Nanobody mutations on the helical face of a STAS/SEC14 domain

The target is a STAS/SEC14 domain-containing protein from Sphingomonas, and its sequence is: MNPTHTIRADPQQKLVDITLAGLFDVPRVIRLAVEVKAAIDSLALARHEHLTLIDVSDFSLQSQDVISALQSAFSNPRYASRRLAVITDKSLSPMQVQRVLKRDTVQWFDNRREAEVWLRADQPTHSP
The binder is a nanobody, a single antibody domain, and its starting sequence is: EVQLVESGGGLVQAGGSLRLSCVASGITIENDLMAWYRQPPGNERDWVATISGGLILYADSVKGRFTVSRDNAKNTLYLQMNSLEPEDTATYYCWDFEDDIWGQGTLVTVSS

Modelled complex:
Amino acid sequence: MNPTHTIRADPQQKLVDITLAGLFDVPRVIRLAVEVKAAIDSLALARHEHLTLIDVSDFSLQSQDVISALQSAFSNPRYASRRLAVITDKSLSPMQVQRVLKRDTVQWFDNRREAEVWLRADQPTHSP
Amino acid sequence: EVQLVESGGGLVQAGGSLRLSCVASGITIENDLMAWYRQPPGNERDWVATISGGLILYADSVKGRFTVSRDNAKNTLYLQMNSLEPEDTATYYCWDFEDDIWGQGTLVTVSS
Repeated sequence: MNPTHTIRADPQQKLVDITLAGLFDVPRVIRLAVEVKAAIDSLALARHEHLTLIDVSDFSLQSQDVISALQSAFSNPRYASRRLAVITDKSLSPMQVQRVLKRDTVQWFDNRREAEVWLRADQPTHSP
Repeated sequence: EVQLVESGGGLVQAGGSLRLSCVASGITIENDLMAWYRQPPGNERDWVATISGGLILYADSVKGRFTVSRDNAKNTLYLQMNSLEPEDTATYYCWDFEDDIWGQGTLVTVSS
């Protein structure tokens, strides 16, 4: 499967929405990291205020070099989210993926709707 | 102002060695994710190596021949290139992830 990634920043939900698919190489991990950093910065929030959703349901089992690059690029605590929801329909190696983003509350889901409900439950809702 | 400046390129015979330097100013590179890229004549820029803290990764084409290192006291990233081949001919660039800044490049020509 050809590698792809998409990243959307949603200021209304304070959310960075990421989809990864296929088999990555290290250059793609680096490009992904740059784009995710830019997406987080575009929200103009204080540190740790944003939420992250990562859909890896079409992500192949990655090489150790790619996993190490992901861990290195995403271990900066400046960019850790308040909550991280991970969508997967197959087991990636849990130990490989779990070390990439270990600073925040992380929850695993097998469908996107439940992940979004969980992320929104963390946000205060107030009506005057 | 943030700058990266590469040097150390030149003409070398196949089998020879060169050491490239990338001097940073305006930032401290000590634990930054940094990379070396190269652009062969008429081609796109290719990834060569990445360093981040204690992690160092290499492209398959350079493993065992190239070594990345960092001298924090001089705020400098190095690329030691050994056993050079004509296919290594390219302009070499250093890159810093945190500021998304490229150097101007230094040309390496490997003659057969």

Everything below, structures and outcomes alike, comes from computation; nothing was measured in the laboratory, so whether any of these designs binds is unknown. Residues are numbered sequentially along each chain, not by an antibody scheme.

The site on the target is mostly helical. V26, P27, I30, A33, V34, A69 and A73 give it a largely nonpolar surface, with S68 and S72 adding small polar groups. Charge sits around this surface: K37 and D65 in the helices, and R78 in a loop beside N76 and Y79. In the starting model, the binder's W47, L57, W95 and F97 cover much of the nonpolar surface, while L33 packs against A73 and L55 against S68. Binder S52 hydrogen-bonds to S72, E98 hydrogen-bonds to N76, and framework residue K63 forms a salt bridge with D65. Each candidate below is compared with the current lead, which at first is this starting design.

The first candidate carries E30K in CDR1 and D99E in CDR3. It scores above the starting design, so both mutations are carried forward. The contacts do not explain the gain: neither position touches the target steadily before or after. E30K reverses a charge, while D99E keeps the charge and lengthens the side chain, and nothing here separates their effects.

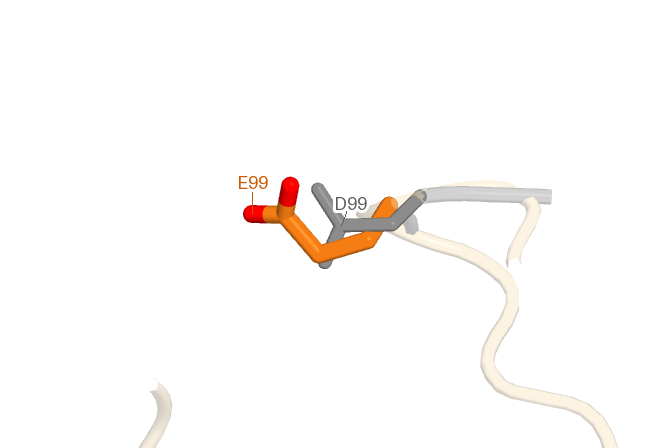
Close-up of D99E, with the old side chain in gray and the new one in orange; target residues would be blue, but none is close enough to be drawn. In every panel, a dashed line is a polar contact in that particular model; the description keeps to bonds found in a majority of the models.

Next come S52L in CDR2 and D100Y in CDR3. Together they are computed to be strongly unfavorable, and the current lead stays. S52 had hydrogen-bonded to the target's S72, which a leucine side chain cannot do; D100 had no steady contact. The candidate's placement on the target is not predicted with confidence, so the contacts cannot show which mutation does the harm.

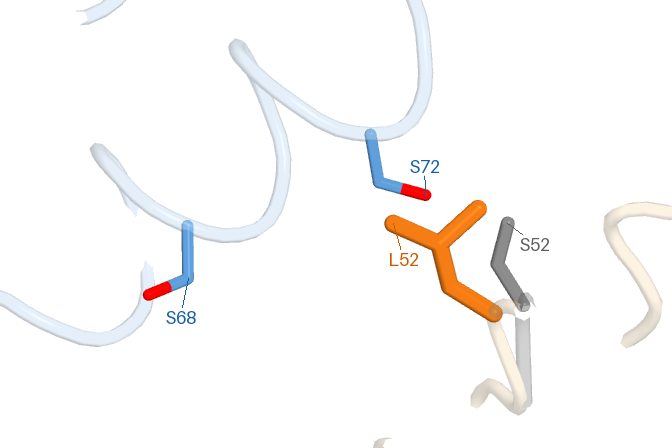
Close-up of S52L, laid onto the earlier design's pose, with target residues S68 and S72.

Another candidate pairs S52V with L55G, both in CDR2. It falls far below the current lead, which is kept. L55 had packed against the target's S68, and glycine has no side chain to replace it, which probably contributes to the drop. V52 also gives up the hydrogen bond to S72, so the blame remains shared.

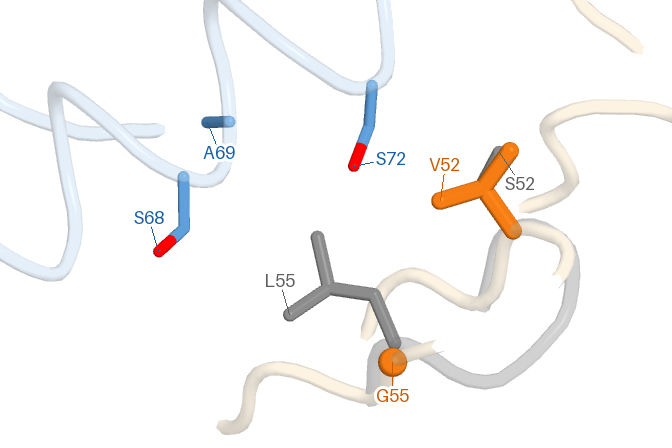
Close-up of S52V and L55G, with target residues S68, A69 and S72.

L57M in CDR2 and W95Q in CDR3 are tried together. The pair is predicted to be severely damaging and is dropped. In the current lead, L57 packs against V26, D65 and A69, while W95 covers I30 and V34. Glutamine is polar and lacks tryptophan's broad aromatic surface, so it is likely a poor match for those two nonpolar target residues. Methionine stays nonpolar, and its own effect cannot be read from this pair.

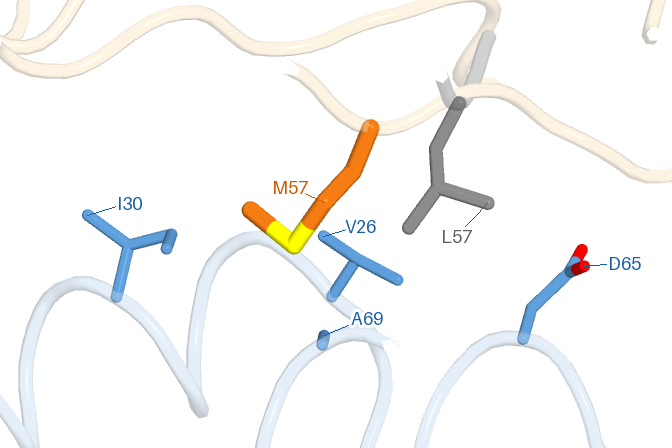
Close-up of L57M, with target residues V26, I30, D65 and A69.

The following candidate makes two conservative changes in CDR2, T50V and L57I. Even so, it comes out far behind in the prediction, and the current lead stands. T50 only grazes I30, whereas L57 is well packed against V26, D65 and A69. Isoleucine is as nonpolar as leucine but differently shaped, so fit may matter here as well as greasiness. That is a tentative reading, since T50 changes too.

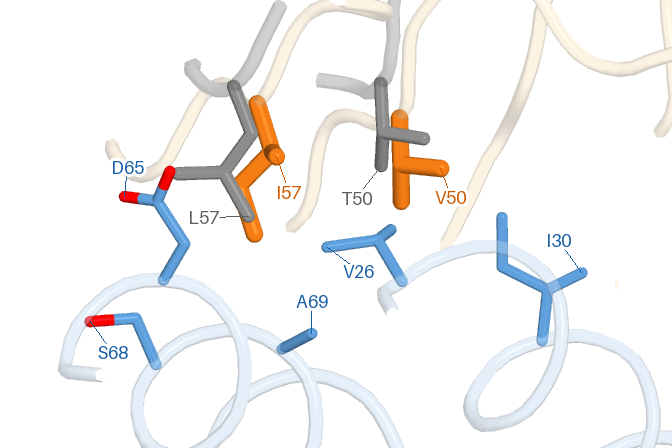
Close-up of T50V and L57I, with target residues V26, I30, D65, S68 and A69.

Three mutations arrive at once: L33Q in CDR1, with L55F and L57N in CDR2. The trio scores far below the current lead and is set aside. L33 had packed against A73, L55 against S68, and L57 against V26, D65 and A69. Two of the three leucines become polar, which plausibly weakens the packing on this nonpolar surface. The separate contribution of the larger, aromatic F55 is unknown.

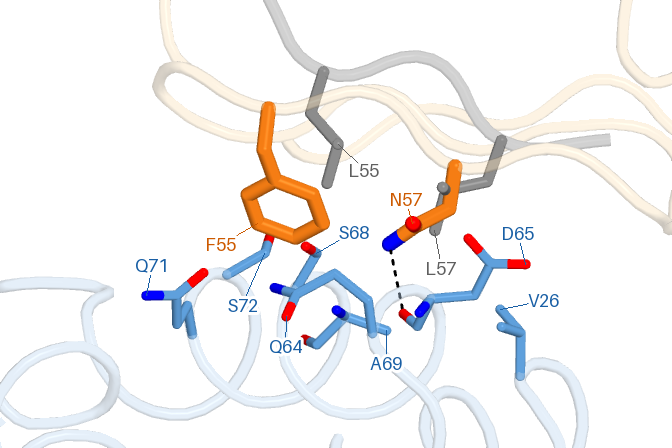
Close-up of L55F and L57N, with target residues V26, Q64, D65, S68, A69, Q71 and S72.

S52I in CDR2 is combined with D100E in CDR3. This candidate is predicted to be advantageous, and both mutations join the current lead. I52 replaces the hydrogen bond to S72 with packing against that same residue. D100 had no steady contact, but E100 packs against K37 and forms a salt bridge with it; the longer acidic side chain probably reaches the lysine better. Elsewhere, T50 now packs on I30, and the backbone of F97 hydrogen-bonds to K37. The gain belongs to the pair, not to either mutation alone.

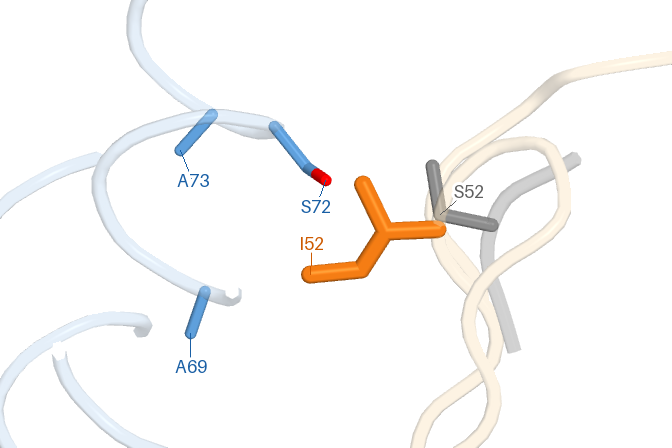
Close-up of S52I, with target residues A69, S72 and A73.

Attention turns to CDR3, with E98Y and E100W. The two are computed to be highly unfavorable, and the current lead is unchanged. In that lead, E98 forms a salt bridge with R78, hydrogen-bonds to N76 and Y79, and packs on R78 and Y79, while its backbone hydrogen-bonds to K37. E100 has its own salt bridge with K37. Both replacements are aromatic and uncharged, so the likely problem is that two positive target residues lose their acidic partners.

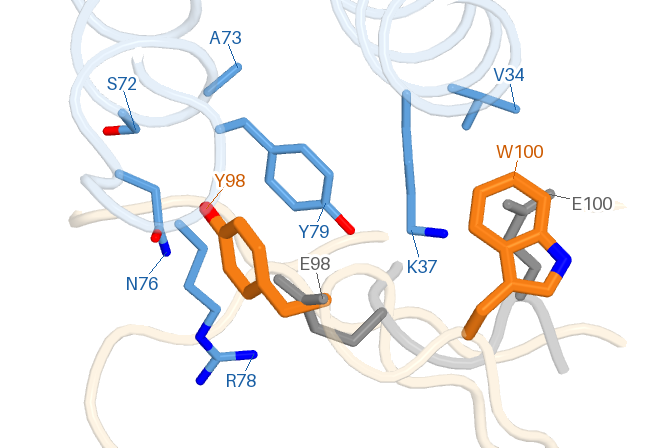
Close-up of E98Y and E100W, with target residues V34, K37, S72, A73, N76, R78 and Y79.

A further candidate joins T50N and L55I in CDR2 to E98D in CDR3. It lands far behind the current lead and goes no further. T50 had packed on I30, L55 on S68, and E98 on R78 and Y79. Aspartate keeps the negative charge of E98 but is shorter, so it may reach R78 less well. With three positions altered, that can be only part of an explanation.

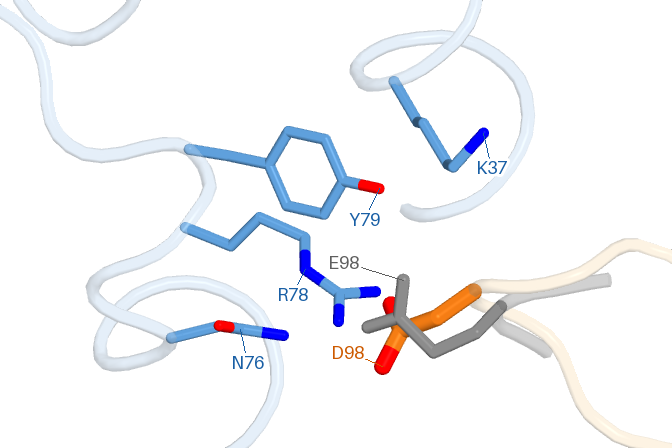
Close-up of E98D, with target residues K37, N76, R78 and Y79.

F97M and E98P change neighboring residues in CDR3. The prediction is a steep loss, and neither is kept. F97 packs against A33, V34 and K37, and its backbone hydrogen-bonds to K37. Methionine remains nonpolar but is not aromatic; proline has no charge with which to hold R78. The missing charge is the more obvious liability, though the pair does not isolate it.

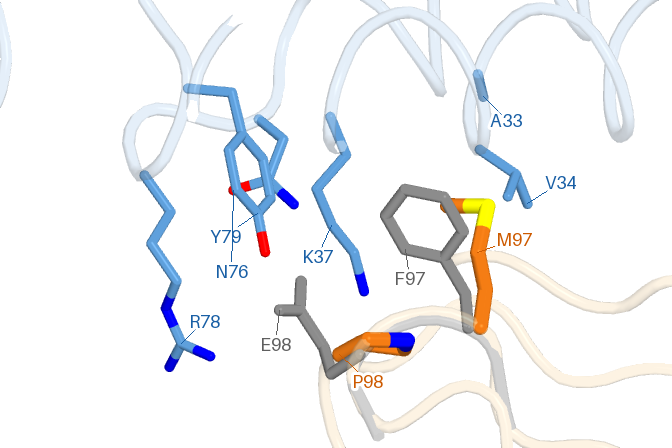
Close-up of F97M and E98P, laid onto the earlier design's pose, with target residues A33, V34, K37, N76, R78 and Y79.

K30E, which restores the starting residue in CDR1, is paired with I52D in CDR2. The result scores far below the current lead, so K30 and I52 remain. K30 touches nothing on the target steadily, while I52 packs against S72. Aspartate puts a charge where a nonpolar side chain had packed, a plausible source of trouble, but the reversal at position 30 may also contribute.

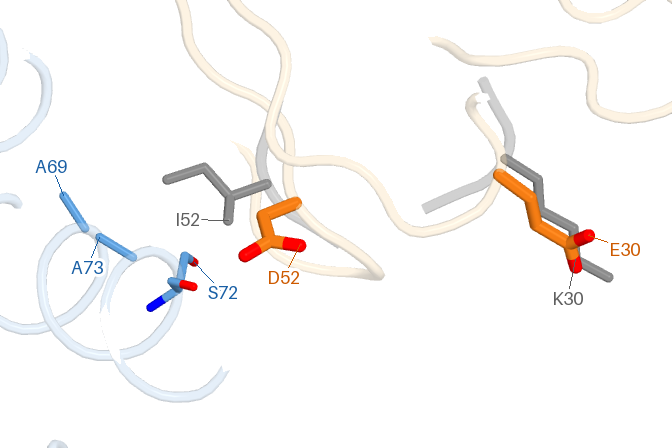
Close-up of K30E and I52D, with target residues A69, S72 and A73.

T50P and L57G both alter CDR2. They are predicted to be very damaging, and the current lead holds. T50 had packed on I30, and L57 on V26, D65 and A69. Glycine removes the whole leucine side chain, which likely leaves that part of the target uncovered. Proline's share in the loss is not resolved.

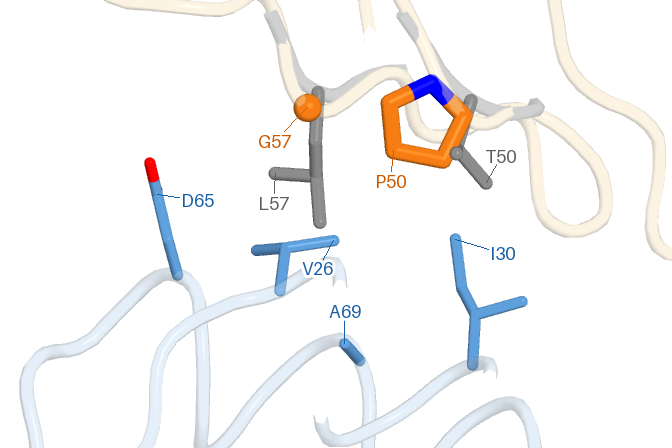
Close-up of T50P and L57G, laid onto the earlier design's pose, with target residues V26, I30, D65 and A69.

In CDR3, F97N and E100P are introduced together. This candidate trails the current lead by a wide margin and is discarded. F97 had covered A33, V34 and K37, and E100 had paired with K37. Asparagine is polar and proline uncharged, so the pair probably sacrifices both nonpolar cover and charge pairing around K37.

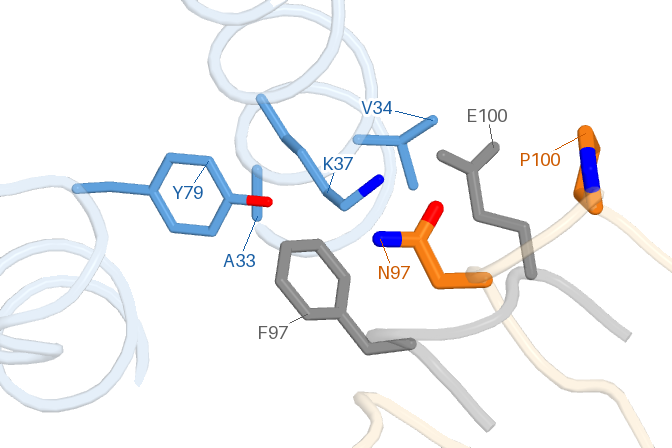
Close-up of F97N and E100P, with target residues A33, V34, K37 and Y79.

I52L and I56T are a milder-looking pair in CDR2. They nonetheless come out far behind in the prediction, leaving the current lead in place. L52 still packs on S72, as I52 did, and position 56 has no steady contact in either version. The one recorded loss is T50's packing on I30. That seems too small to account for so large a drop, so the contacts leave this result mostly unexplained.

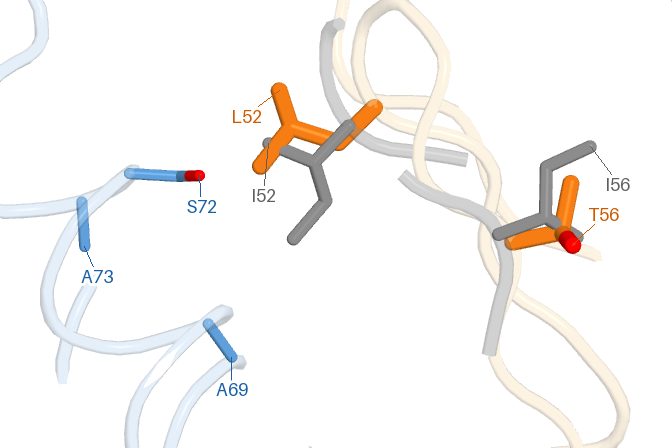
Close-up of I52L and I56T, with target residues A69, S72 and A73.

L57R in CDR2 is tried with E98Q in CDR3. The combination is computed to be strongly unfavorable and is not retained. L57 had packed on V26, D65 and A69, and E98 had formed its salt bridge with R78. Glutamine is close to glutamate in size but neutral, so that salt bridge cannot form; this may be one cause. Arginine also replaces a nonpolar side chain with a charged one, and the two effects are not separated.

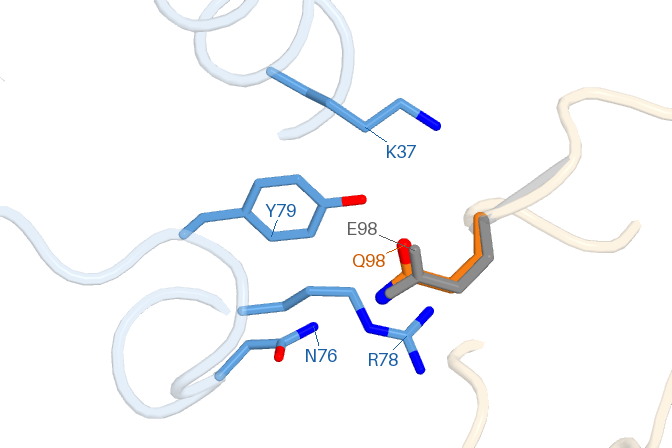
Close-up of E98Q, laid onto the earlier design's pose, with target residues K37, N76, R78 and Y79.

L33M in CDR1 is combined with G54D and I56K in CDR2. The candidate scores above the current lead, and all three mutations are carried forward. L33 had lost its steady contact with A73 in that lead, whereas M33 packs on I30, and framework residue W47 now packs there too. Methionine's long, flexible, nonpolar side chain probably suits I30. D54 and K56 make no steady contact, so their part in the gain is unknown.

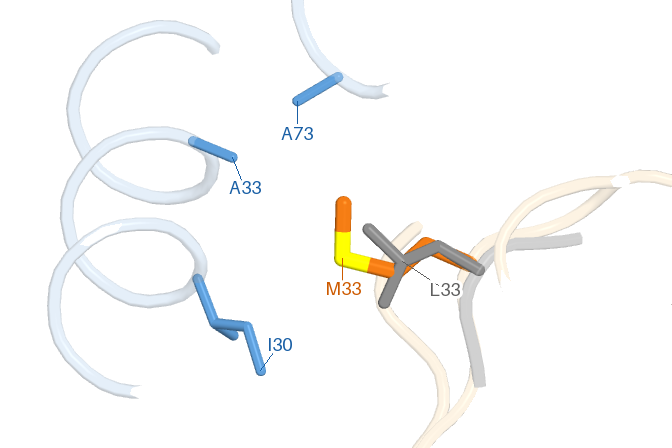
Close-up of L33M, with target residues I30, A33 and A73.

This is the best design overall, predicted to be far better than the start and modelled with a confident interface. It carries E30K, L33M, S52I, G54D, I56K, D99E and D100E, and its sequence is: EVQLVESGGGLVQAGGSLRLSCVASGITIKNDMMAWYRQPPGNERDWVATIIGDLKLYADSVKGRFTVSRDNAKNTLYLQMNSLEPEDTATYYCWDFEEEIWGQGTLVTVSS

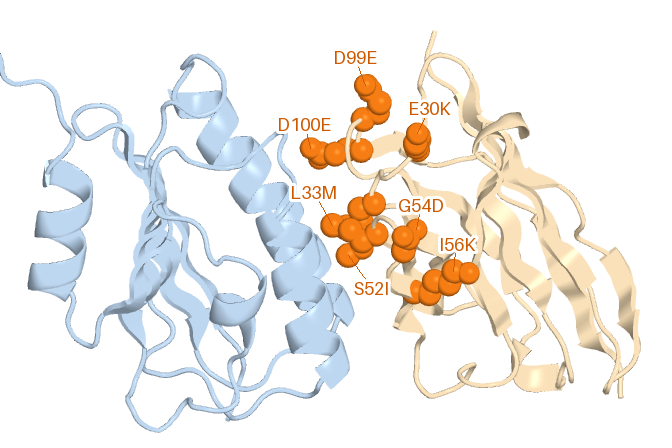
The whole final complex, with the target in pale blue, the binder in pale orange, and the side chains that differ from the start as orange spheres.

What the predictions favor for this target is a nonpolar center with charges placed around it. The center rests on W47, L57, W95 and F97, which cover V26, P27, I30, A33, V34 and A69, with M33 and T50 adding contact at I30. L57 looks especially demanding: M, I, N, G and R all appear in losing candidates, though always beside another mutation. At 97, neither M nor N is favored, and at 95 the only replacement tried, Q, also loses in a pair.

Around the center, acidic side chains are favored opposite the target's positive residues. E98 serves R78, and Y, D, P and Q all lose there in combinations; E100 serves K37, where W and P fare no better. On the opposite charge, K63 pairs with D65 and is never varied.

Positions 52 and 55 call for more caution. I52 belongs to a winning pair, yet L, V and D appear in losing ones, so being nonpolar is not enough to predict success. L55 packs on S68, and none of G, F or I improves on it in company. The sensible course is to keep the leucine at 57, the aromatics at 95 and 97, and the glutamates at 98 and 100, and to avoid polar substitutions in the center or neutral ones opposite K37 and R78. Because nearly every lesson comes from combined mutations, testing them singly would be the clearest next step.